# Fitting a nanobody to the charged sheet of an SRPBCC protein

A β-sheet that mixes acidic, basic and nonpolar side chains poses an awkward chemical problem: a binder must cover the nonpolar patches without stripping water from charges it cannot pair. The site considered here, on a bacterial SRPBCC family protein, is such a surface, and the binder is a 113-residue nanobody. All structures and outcomes are computer predictions, and none has been measured.

Target sequence: MRDFHITRQIGAPVEAAWSVLADIDHWPEWTKSVKRVESLSQQPYGVGSRVRVHQPRLRPAVWEVRDWQPSRRFVWQSGVPGLNIVADHVLEPNEHGCMAALHLRYDGPLGAVVGILGKRITTRYLAFEADGLKARAEAAQ

Starting nanobody: DVQLQASGGGSVQAGGSLRLSCVASQNISIIFGTGWYRQVPGSQRERVALIIADKILYAGSVEGRFTISRDNAKNSIYLQMNNLKPEDSAVYYCRALAFGDYWGQGTQVTVSS

The two are predicted to dock like this:
Amino acid sequence: MRDFHITRQIGAPVEAAWSVLADIDHWPEWTKSVKRVESLSQQPYGVGSRVRVHQPRLRPAVWEVRDWQPSRRFVWQSGVPGLNIVADHVLEPNEHGCMAALHLRYDGPLGAVVGILGKRITTRYLAFEADGLKARAEAAQ
Amino acid sequence: DVQLQASGGGSVQAGGSLRLSCVASQNISIIFGTGWYRQVPGSQRERVALIIADKILYAGSVEGRFTISRDNAKNSIYLQMNNLKPEDSAVYYCRALAFGDYWGQGTQVTVSS
């Protein structure tokens, strides 16, 4: 098990959801999956930006932005030797606002083992992120 | 990198059916989202159908007439288009979301009245 995903229908325009999602410095305010972030690159955020993310019960990890499409998606990547972690954050506009879709993959020689052992925490943290994004974006309406 | 090759377009009379196919160059099982979009000259590209994670989104104008599906064994994404109308005439593009955003070259659909 290497792939984990979640979706949520957000009752807000894609631009409002993006304003929350793209504001990485304030993620601790809306997702229980993040305690603190440290920007390691000059802002504004975009491809090549590096961020140290502190999560409950996990070692701090440095994430690097690999793709950045305002109001639509961003991808960032982290890892250690033998393990590559890629996270995709998609916002898809629809007639009810937008759908957020979060996808995380554990890749590399250790990926399957980490995915199996980390299934519960990965699933829980994706839910925290998706639910928090939804609540924050809708409250701003 | 995911390369997408779209096919199955053509000309058909109103009320007819067509099936579009899109073959991915890589293992489609890693594709998080896949869909079909269409564009007429002078307009923005619009979403027709999208599978994203475990959800399927259809444009209201095609719901009940079009069906999107995927076949991981064949690395293929399909759009079955039934009861075609002249308003469905467009270039149809397939899309894949696989930690990147990839588009096929398009296939022309022309529906005559």

Residues are numbered sequentially along each chain, without an antibody numbering scheme. At the start, the binder's Phe32 in CDR1 lies against the target's His5, Ala101 and His103, while CDR2 covers the target's Thr7, Val90 and Met99. The binder's Arg47 (framework) and Arg95 (CDR3) form salt bridges with the target's Glu92. Each trial mutates the template, the best design so far, and is judged against it.

## CDR3 and the far edge of CDR2

Trial 1 is Lys55Leu + Phe99Trp. In CDR2, Lys55 rests on the target's Thr7 and Met99; in CDR3, Phe99 covers a patch including the target's Val86, Asp88 and Arg105. Predicted affinity falls sharply. The complex cannot be placed reliably, so the contacts offer no explanation, and neither mutation can be singled out.

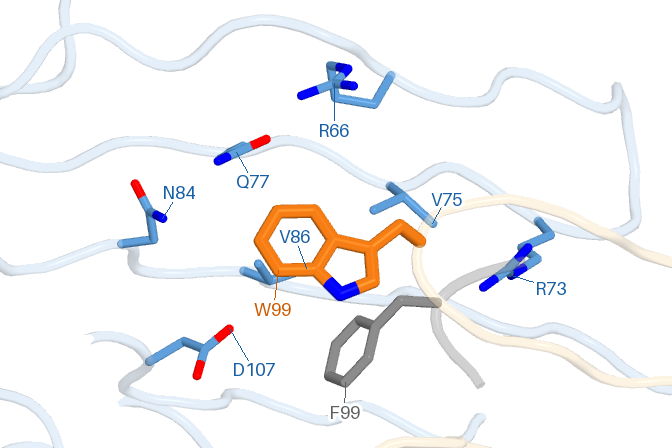
Phe99Trp near the target's Arg66, Val75, Gln77 and Val86, with the old side chain gray, the new one orange and target residues blue, as in all close-ups. Dashes in these pictures mark polar contacts in a single prediction; the description keeps to bonds found in a majority of the models.

Trial 2, Leu97Met, changes a CDR3 residue that only grazes the target's Arg73 and Val90. Predicted binding is stronger, and the variant becomes the template. Met97 packs against Arg73, and the binder's Gly100 gains a backbone hydrogen bond to the same arginine, although its Tyr37 loses a hydrogen bond to the target's Glu92. An unbranched, flexible side chain probably lies more easily along the arginine's aliphatic stem.

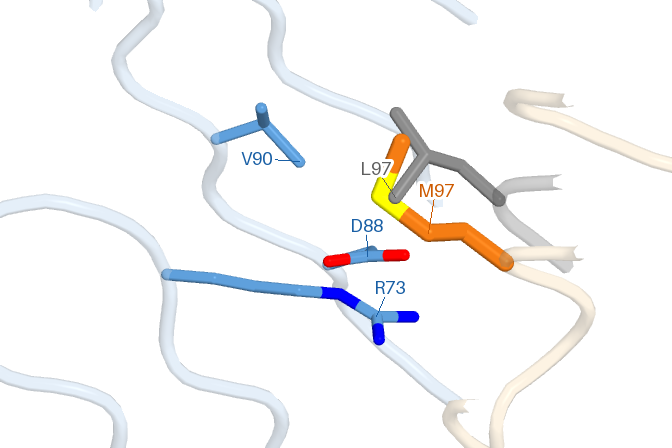
Leu97Met beside the target's Arg73, Asp88 and Val90.

Trial 3, Gly100Tyr, adds a ring where the binder has only that backbone bond to Arg73. The design ranks better and is carried forward. Tyr100 merely brushes the target's Arg66 and Arg73, so contacts explain little. Replacing glycine may instead restrict the flexibility of CDR3.

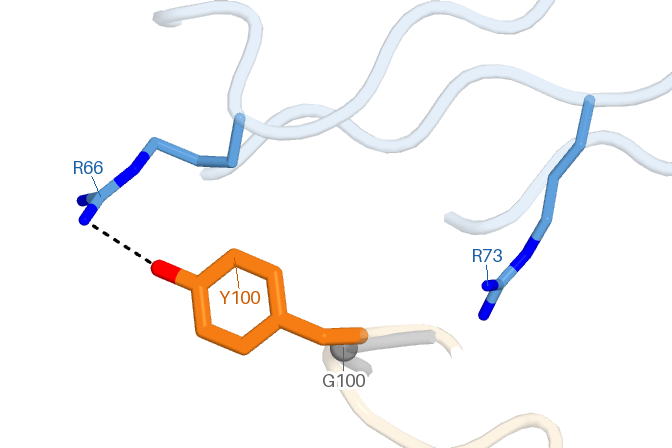
Gly100Tyr near the target's Arg66 and Arg73.

## CDR2 around the target's Glu92

Trial 4, Leu50Phe, enlarges a CDR2 residue that packs against the target's Glu92. Predicted binding is much weaker, and the template stands. Phe50 touches the same glutamate, so no lost partner accounts for the result. A rigid ring may fit poorly in the space around this salt-bridged carboxylate.

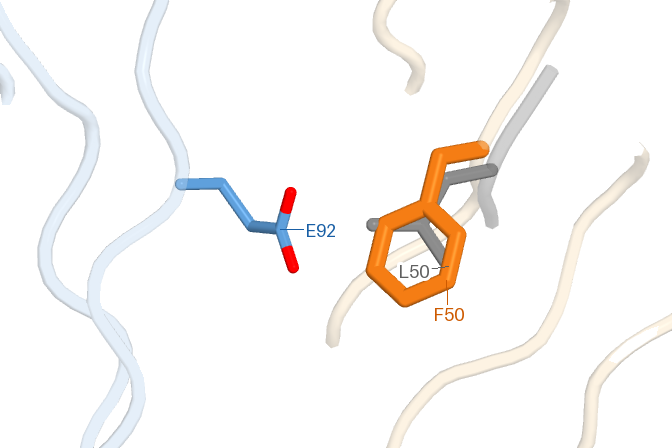
Leu50Phe against the target's Glu92.

In trial 5, Ile52Met + Leu57Arg, the outgoing CDR2 residues contact the target's Val90 and Ala101 (Ile52) and its Glu92 (Leu57). The pair ranks far worse and is discarded. No dependable binding geometry emerges. Disturbed nonpolar packing is a plausible cause, but the two mutations are not separated.

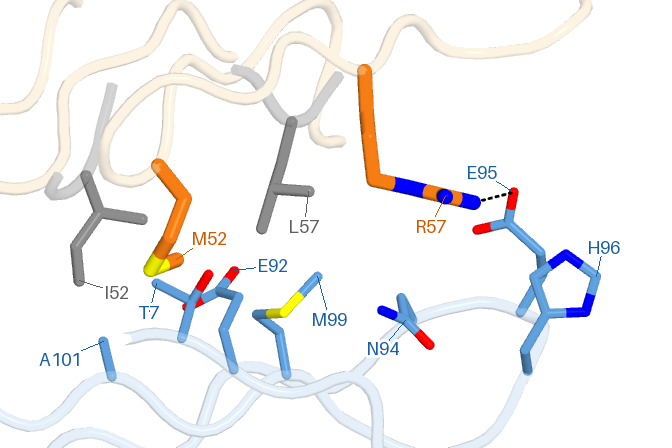
Ile52Met + Leu57Arg with the target's Thr7, Glu92, Met99 and Ala101.

## CDR1 and CDR3 across the sheet

Trial 6 combines Phe32Thr + Asp101Leu. Phe32 now spreads over the target's His5, Asp88, Val90 and residues 101 to 103. The binder's Asp101, in CDR3, forms a salt bridge with the target's Arg73 and a hydrogen bond with its Gln69, despite lying near its Asp67. Predicted affinity falls steeply, and the template is unchanged. Thr32 hydrogen-bonds to the target's Asp88 and His103, but Leu101 hardly reaches Arg73. The binder's Met97 also leaves Arg73, and its Arg95 loses the bridge to Glu92. Removing the carboxylate may unseat CDR3, though this trial alone cannot assign the cause.

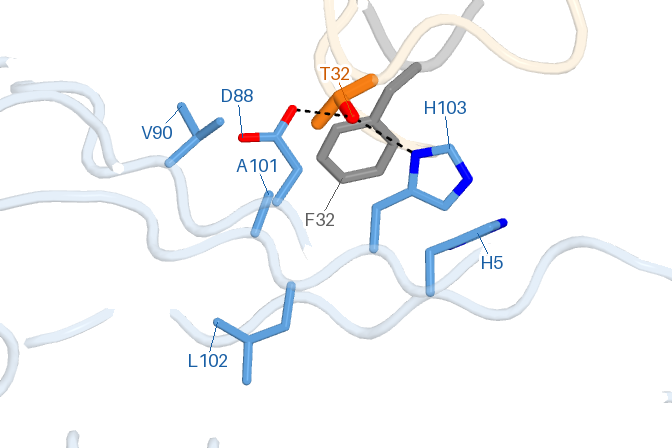
Phe32Thr among the target's His5, Asp88, Val90 and His103.

Trial 7 is Phe32Trp + Leu50His + Ala98Glu. Phe32 and Leu50 make the contacts already described, and Ala98 in CDR3 hydrogen-bonds through its backbone to the target's Arg73. This design ranks far worse and is set aside. Trp32 hydrogen-bonds to the target's Asp88, His50 stays on Glu92, and Glu98 pairs with the target's Arg105 while approaching its like-charged Asp3. However, the backbone bond to Arg73 disappears, the binder's Ile52 leaves its nonpolar patch, and its Arg95 again parts from Glu92. The new polar contacts apparently come at the expense of the existing fit.

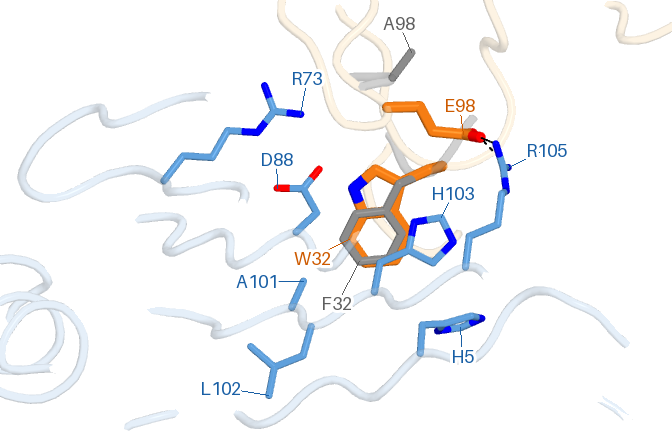
Phe32Trp + Ala98Glu with the target's Arg73, Asp88, His103 and Arg105.

Trial 8, Phe32Thr + Ala98Tyr, again replaces the broadly packed phenylalanine and the alanine whose backbone holds Arg73. Predicted affinity rises, giving a new template. Thr32 hydrogen-bonds to the target's Asp88 and His103, Tyr98 preserves the backbone bond, and the binder's Tyr100 settles against the target's Asp67. A small hydroxyl-bearing residue plausibly suits these polar partners, but neither mutation earns the credit alone. Because Thr32 is tolerated here, Asp101Leu becomes the likelier culprit in trial 6.

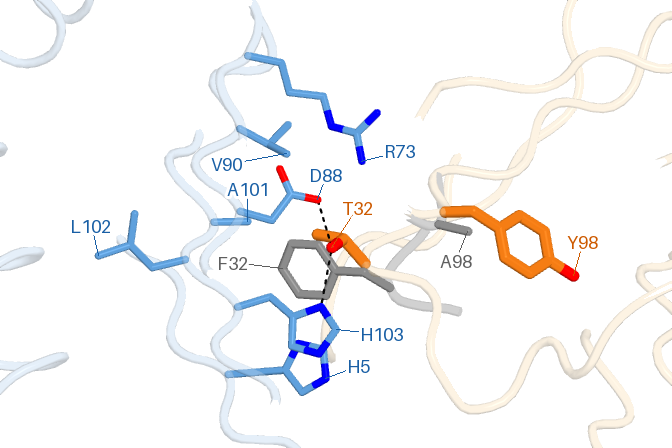
Phe32Thr + Ala98Tyr with the target's Arg73, Asp88 and His103.

Trial 9 is Ile30Arg + Ala53Gln + Phe99Leu. Ile30 in CDR1 rests on the target's Arg105, Ala53 in CDR2 on its His5, and Phe99, in this template, on its Arg66, Val75, Gln77 and Val86. Predicted binding is stronger, and all three mutations are kept. Arg30 forms salt bridges with the target's Asp3 and Asp107 and hydrogen-bonds to the backbone of its Tyr106, although the target's Arg2 and Arg105 are close. Gln53 remains on His5, and Leu99 retains Arg66 and Val86. Pairing with the aspartates is the most visible explanation, but the arginine's contribution is not isolated.

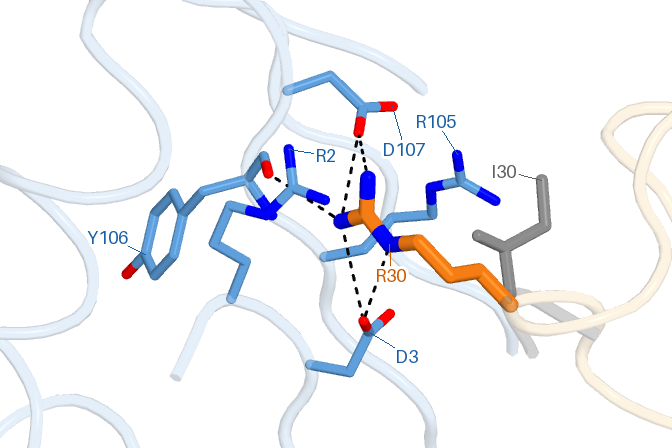
Ile30Arg among the target's Arg2, Asp3, Arg105, Tyr106 and Asp107.

Trial 10, Thr32Ile, removes the hydroxyl that bonds to the target's Asp88 and His103. Predicted affinity is essentially unchanged, so the template keeps threonine. Ile32 packs on both residues and also reaches the target's Val90 and Ala101. Added nonpolar contact seems to offset the lost hydrogen bonds.

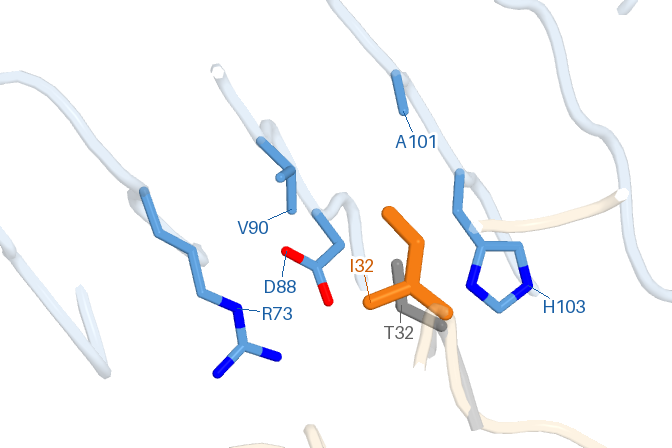
Thr32Ile against the target's Asp88, Val90, Ala101 and His103.

## CDR3 around the target's Arg66 and Arg73

Trial 11 is Met97Ile + Tyr100Gln + Asp101Arg. Met97 packs on the target's Arg73 and Val90, Tyr100 on its Arg66, and Asp101 bonds to its Gln69 and Arg73. Predicted binding is far weaker, and the variant is dropped. Ile97 just skims the target's Glu92, while Gln100 and Arg101 find no stable partner. Even the binder's distant Arg30 loses packing against the target's Arg2 and Asp3. Reversing the charge opposite Arg73 probably repels the loop, though the loss of methionine may also contribute.

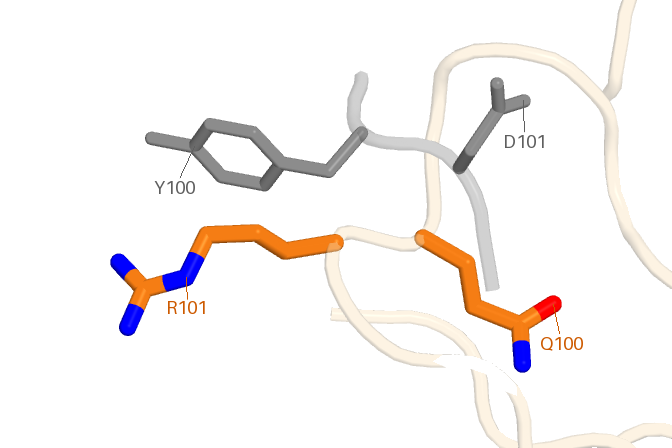
Asp101Arg + Tyr100Gln, with the old binder laid onto the new pose and no target residue close enough to be drawn.

Trial 12, Thr32Ile + Leu99Phe + Asp101Glu, alters the threonine on the target's Asp88 and His103, the leucine on its Arg66 and Val86, and the aspartate paired with its Arg73. The design ranks worse and is not adopted. Ile32 packs as in trial 10 and Phe99 regains the target's Val75 and Gln77, but Glu101 makes only glancing contact with Gln69 and Arg73. Since Thr32Ile alone is neutral, suspicion falls on the CDR3 mutations. Glutamate keeps the charge but may be too long to keep the bonding geometry.

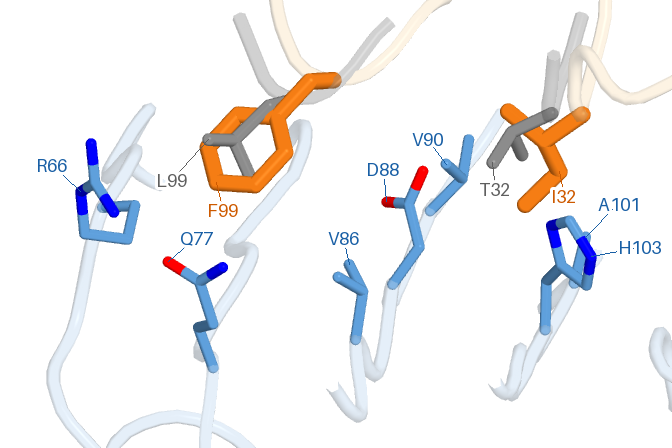
Leu99Phe + Thr32Ile with the target's Arg66, Gln77, Val86, Asp88 and His103.

Trial 13 makes Tyr100Gln alone, removing the ring that lies on the target's Arg66. The variant ranks about the same, and the template stays. Gln100 hydrogen-bonds to the backbone of Arg66 and packs on the target's Asp67. The ring thus appears dispensable, and this mutation is unlikely to explain trial 11 by itself.

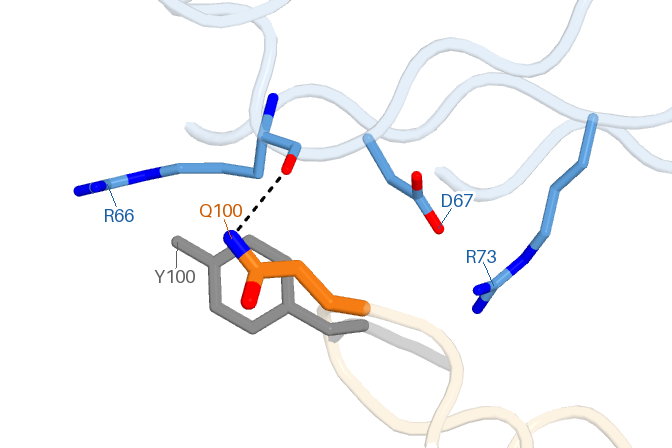
Tyr100Gln beside the target's Arg66, Asp67 and Arg73.

## The flanks of the interface in CDR2 and CDR3

Trial 14 is Ile52Val + Leu57Ile. Ile52 covers the target's Val90, Met99 and Ala101, and Leu57 touches its Glu92. Predicted binding holds level, and the template is retained. Val52 keeps only Met99, and Ile57 lightly touches Glu92 and Met99. In contrast to trial 5, both residues remain branched and nonpolar, which may matter more than their exact contacts.

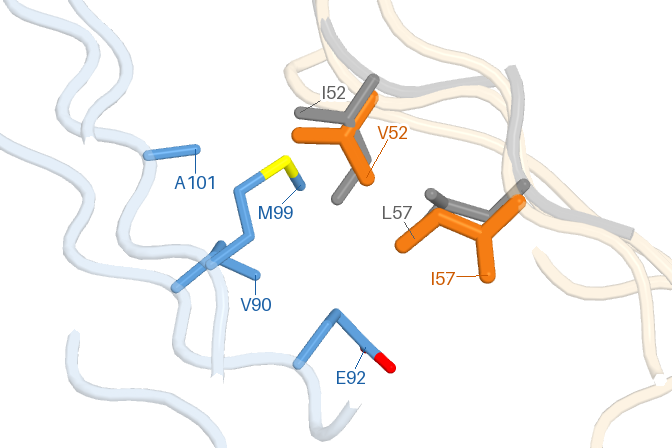
Ile52Val + Leu57Ile near the target's Val90, Glu92, Met99 and Ala101.

Trial 15, Tyr100Arg, puts a positive charge in place of the ring on the target's Arg66. Predicted affinity shows no clear change, so tyrosine stays. Like glutamine, Arg100 bonds to the backbone of Arg66 and packs on Asp67. That three such different residues rank alike fits the idea that leaving glycine behind is what counts here.

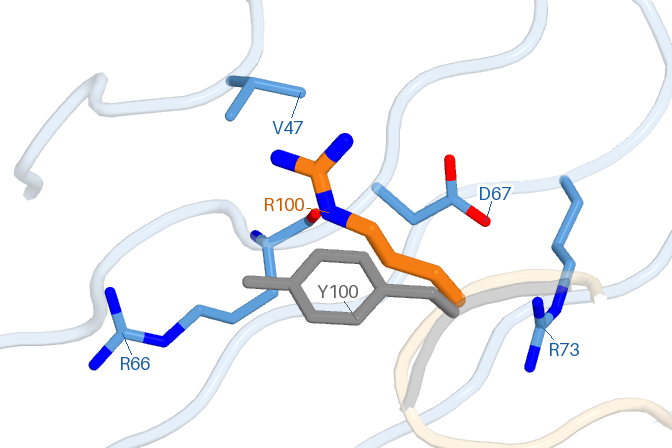
Tyr100Arg near the target's Arg66, Asp67 and Arg73.

Trial 16, Leu99Thr, shortens the side chain resting on the target's Arg66 and Val86. The design ranks level with the template and does not replace it. Thr99 gives up Val86, keeps Arg66 and hydrogen-bonds to the target's Arg105, apparently an even exchange.

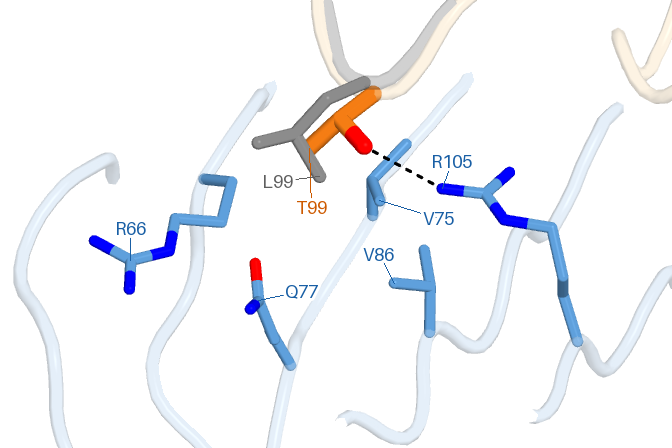
Leu99Thr with the target's Arg66, Val86 and Arg105.

## The resulting interface

The best design is that of trial 9, carrying Ile30Arg + Phe32Thr + Ala53Gln + Leu97Met + Ala98Tyr + Phe99Leu + Gly100Tyr. It ranks far better than the starting nanobody, and its interface is predicted with confidence.

Final nanobody: DVQLQASGGGSVQAGGSLRLSCVASQNISRITGTGWYRQVPGSQRERVALIIQDKILYAGSVEGRFTISRDNAKNSIYLQMNNLKPEDSAVYYCRAMYLYDYWGQGTQVTVSS

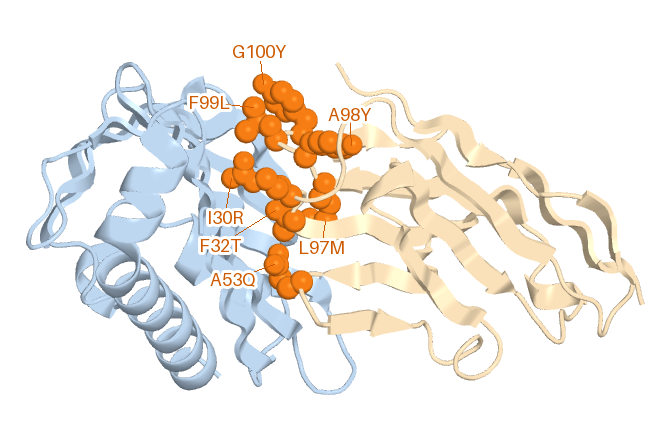
The final complex, with the target pale blue, the binder pale orange and side chains that differ from the start as orange spheres.

The predictions favor a binder that holds the target's Arg73 and Glu92. Arg73 is best served by a short carboxylate at binder position 101, a flexible methionine at 97 and the backbone of residue 98. Glu92 pairs with the binder's Arg47 and Arg95, neither of which is varied here, with leucine alongside at 50. Arginine at binder position 30 complements the target's Asp3 and Asp107, although its benefit is seen only together with other mutations.

Elsewhere the predictions allow more freedom: threonine or isoleucine at binder position 32, branched nonpolar residues at 52 and 57, leucine or threonine at 99, and tyrosine, glutamine or arginine rather than glycine at 100. They disfavor phenylalanine at 50 and, on the evidence of combined mutations only, histidine at 50, tryptophan at 32 or 99, glutamate at 98, and any tested replacement of the binder's Asp101.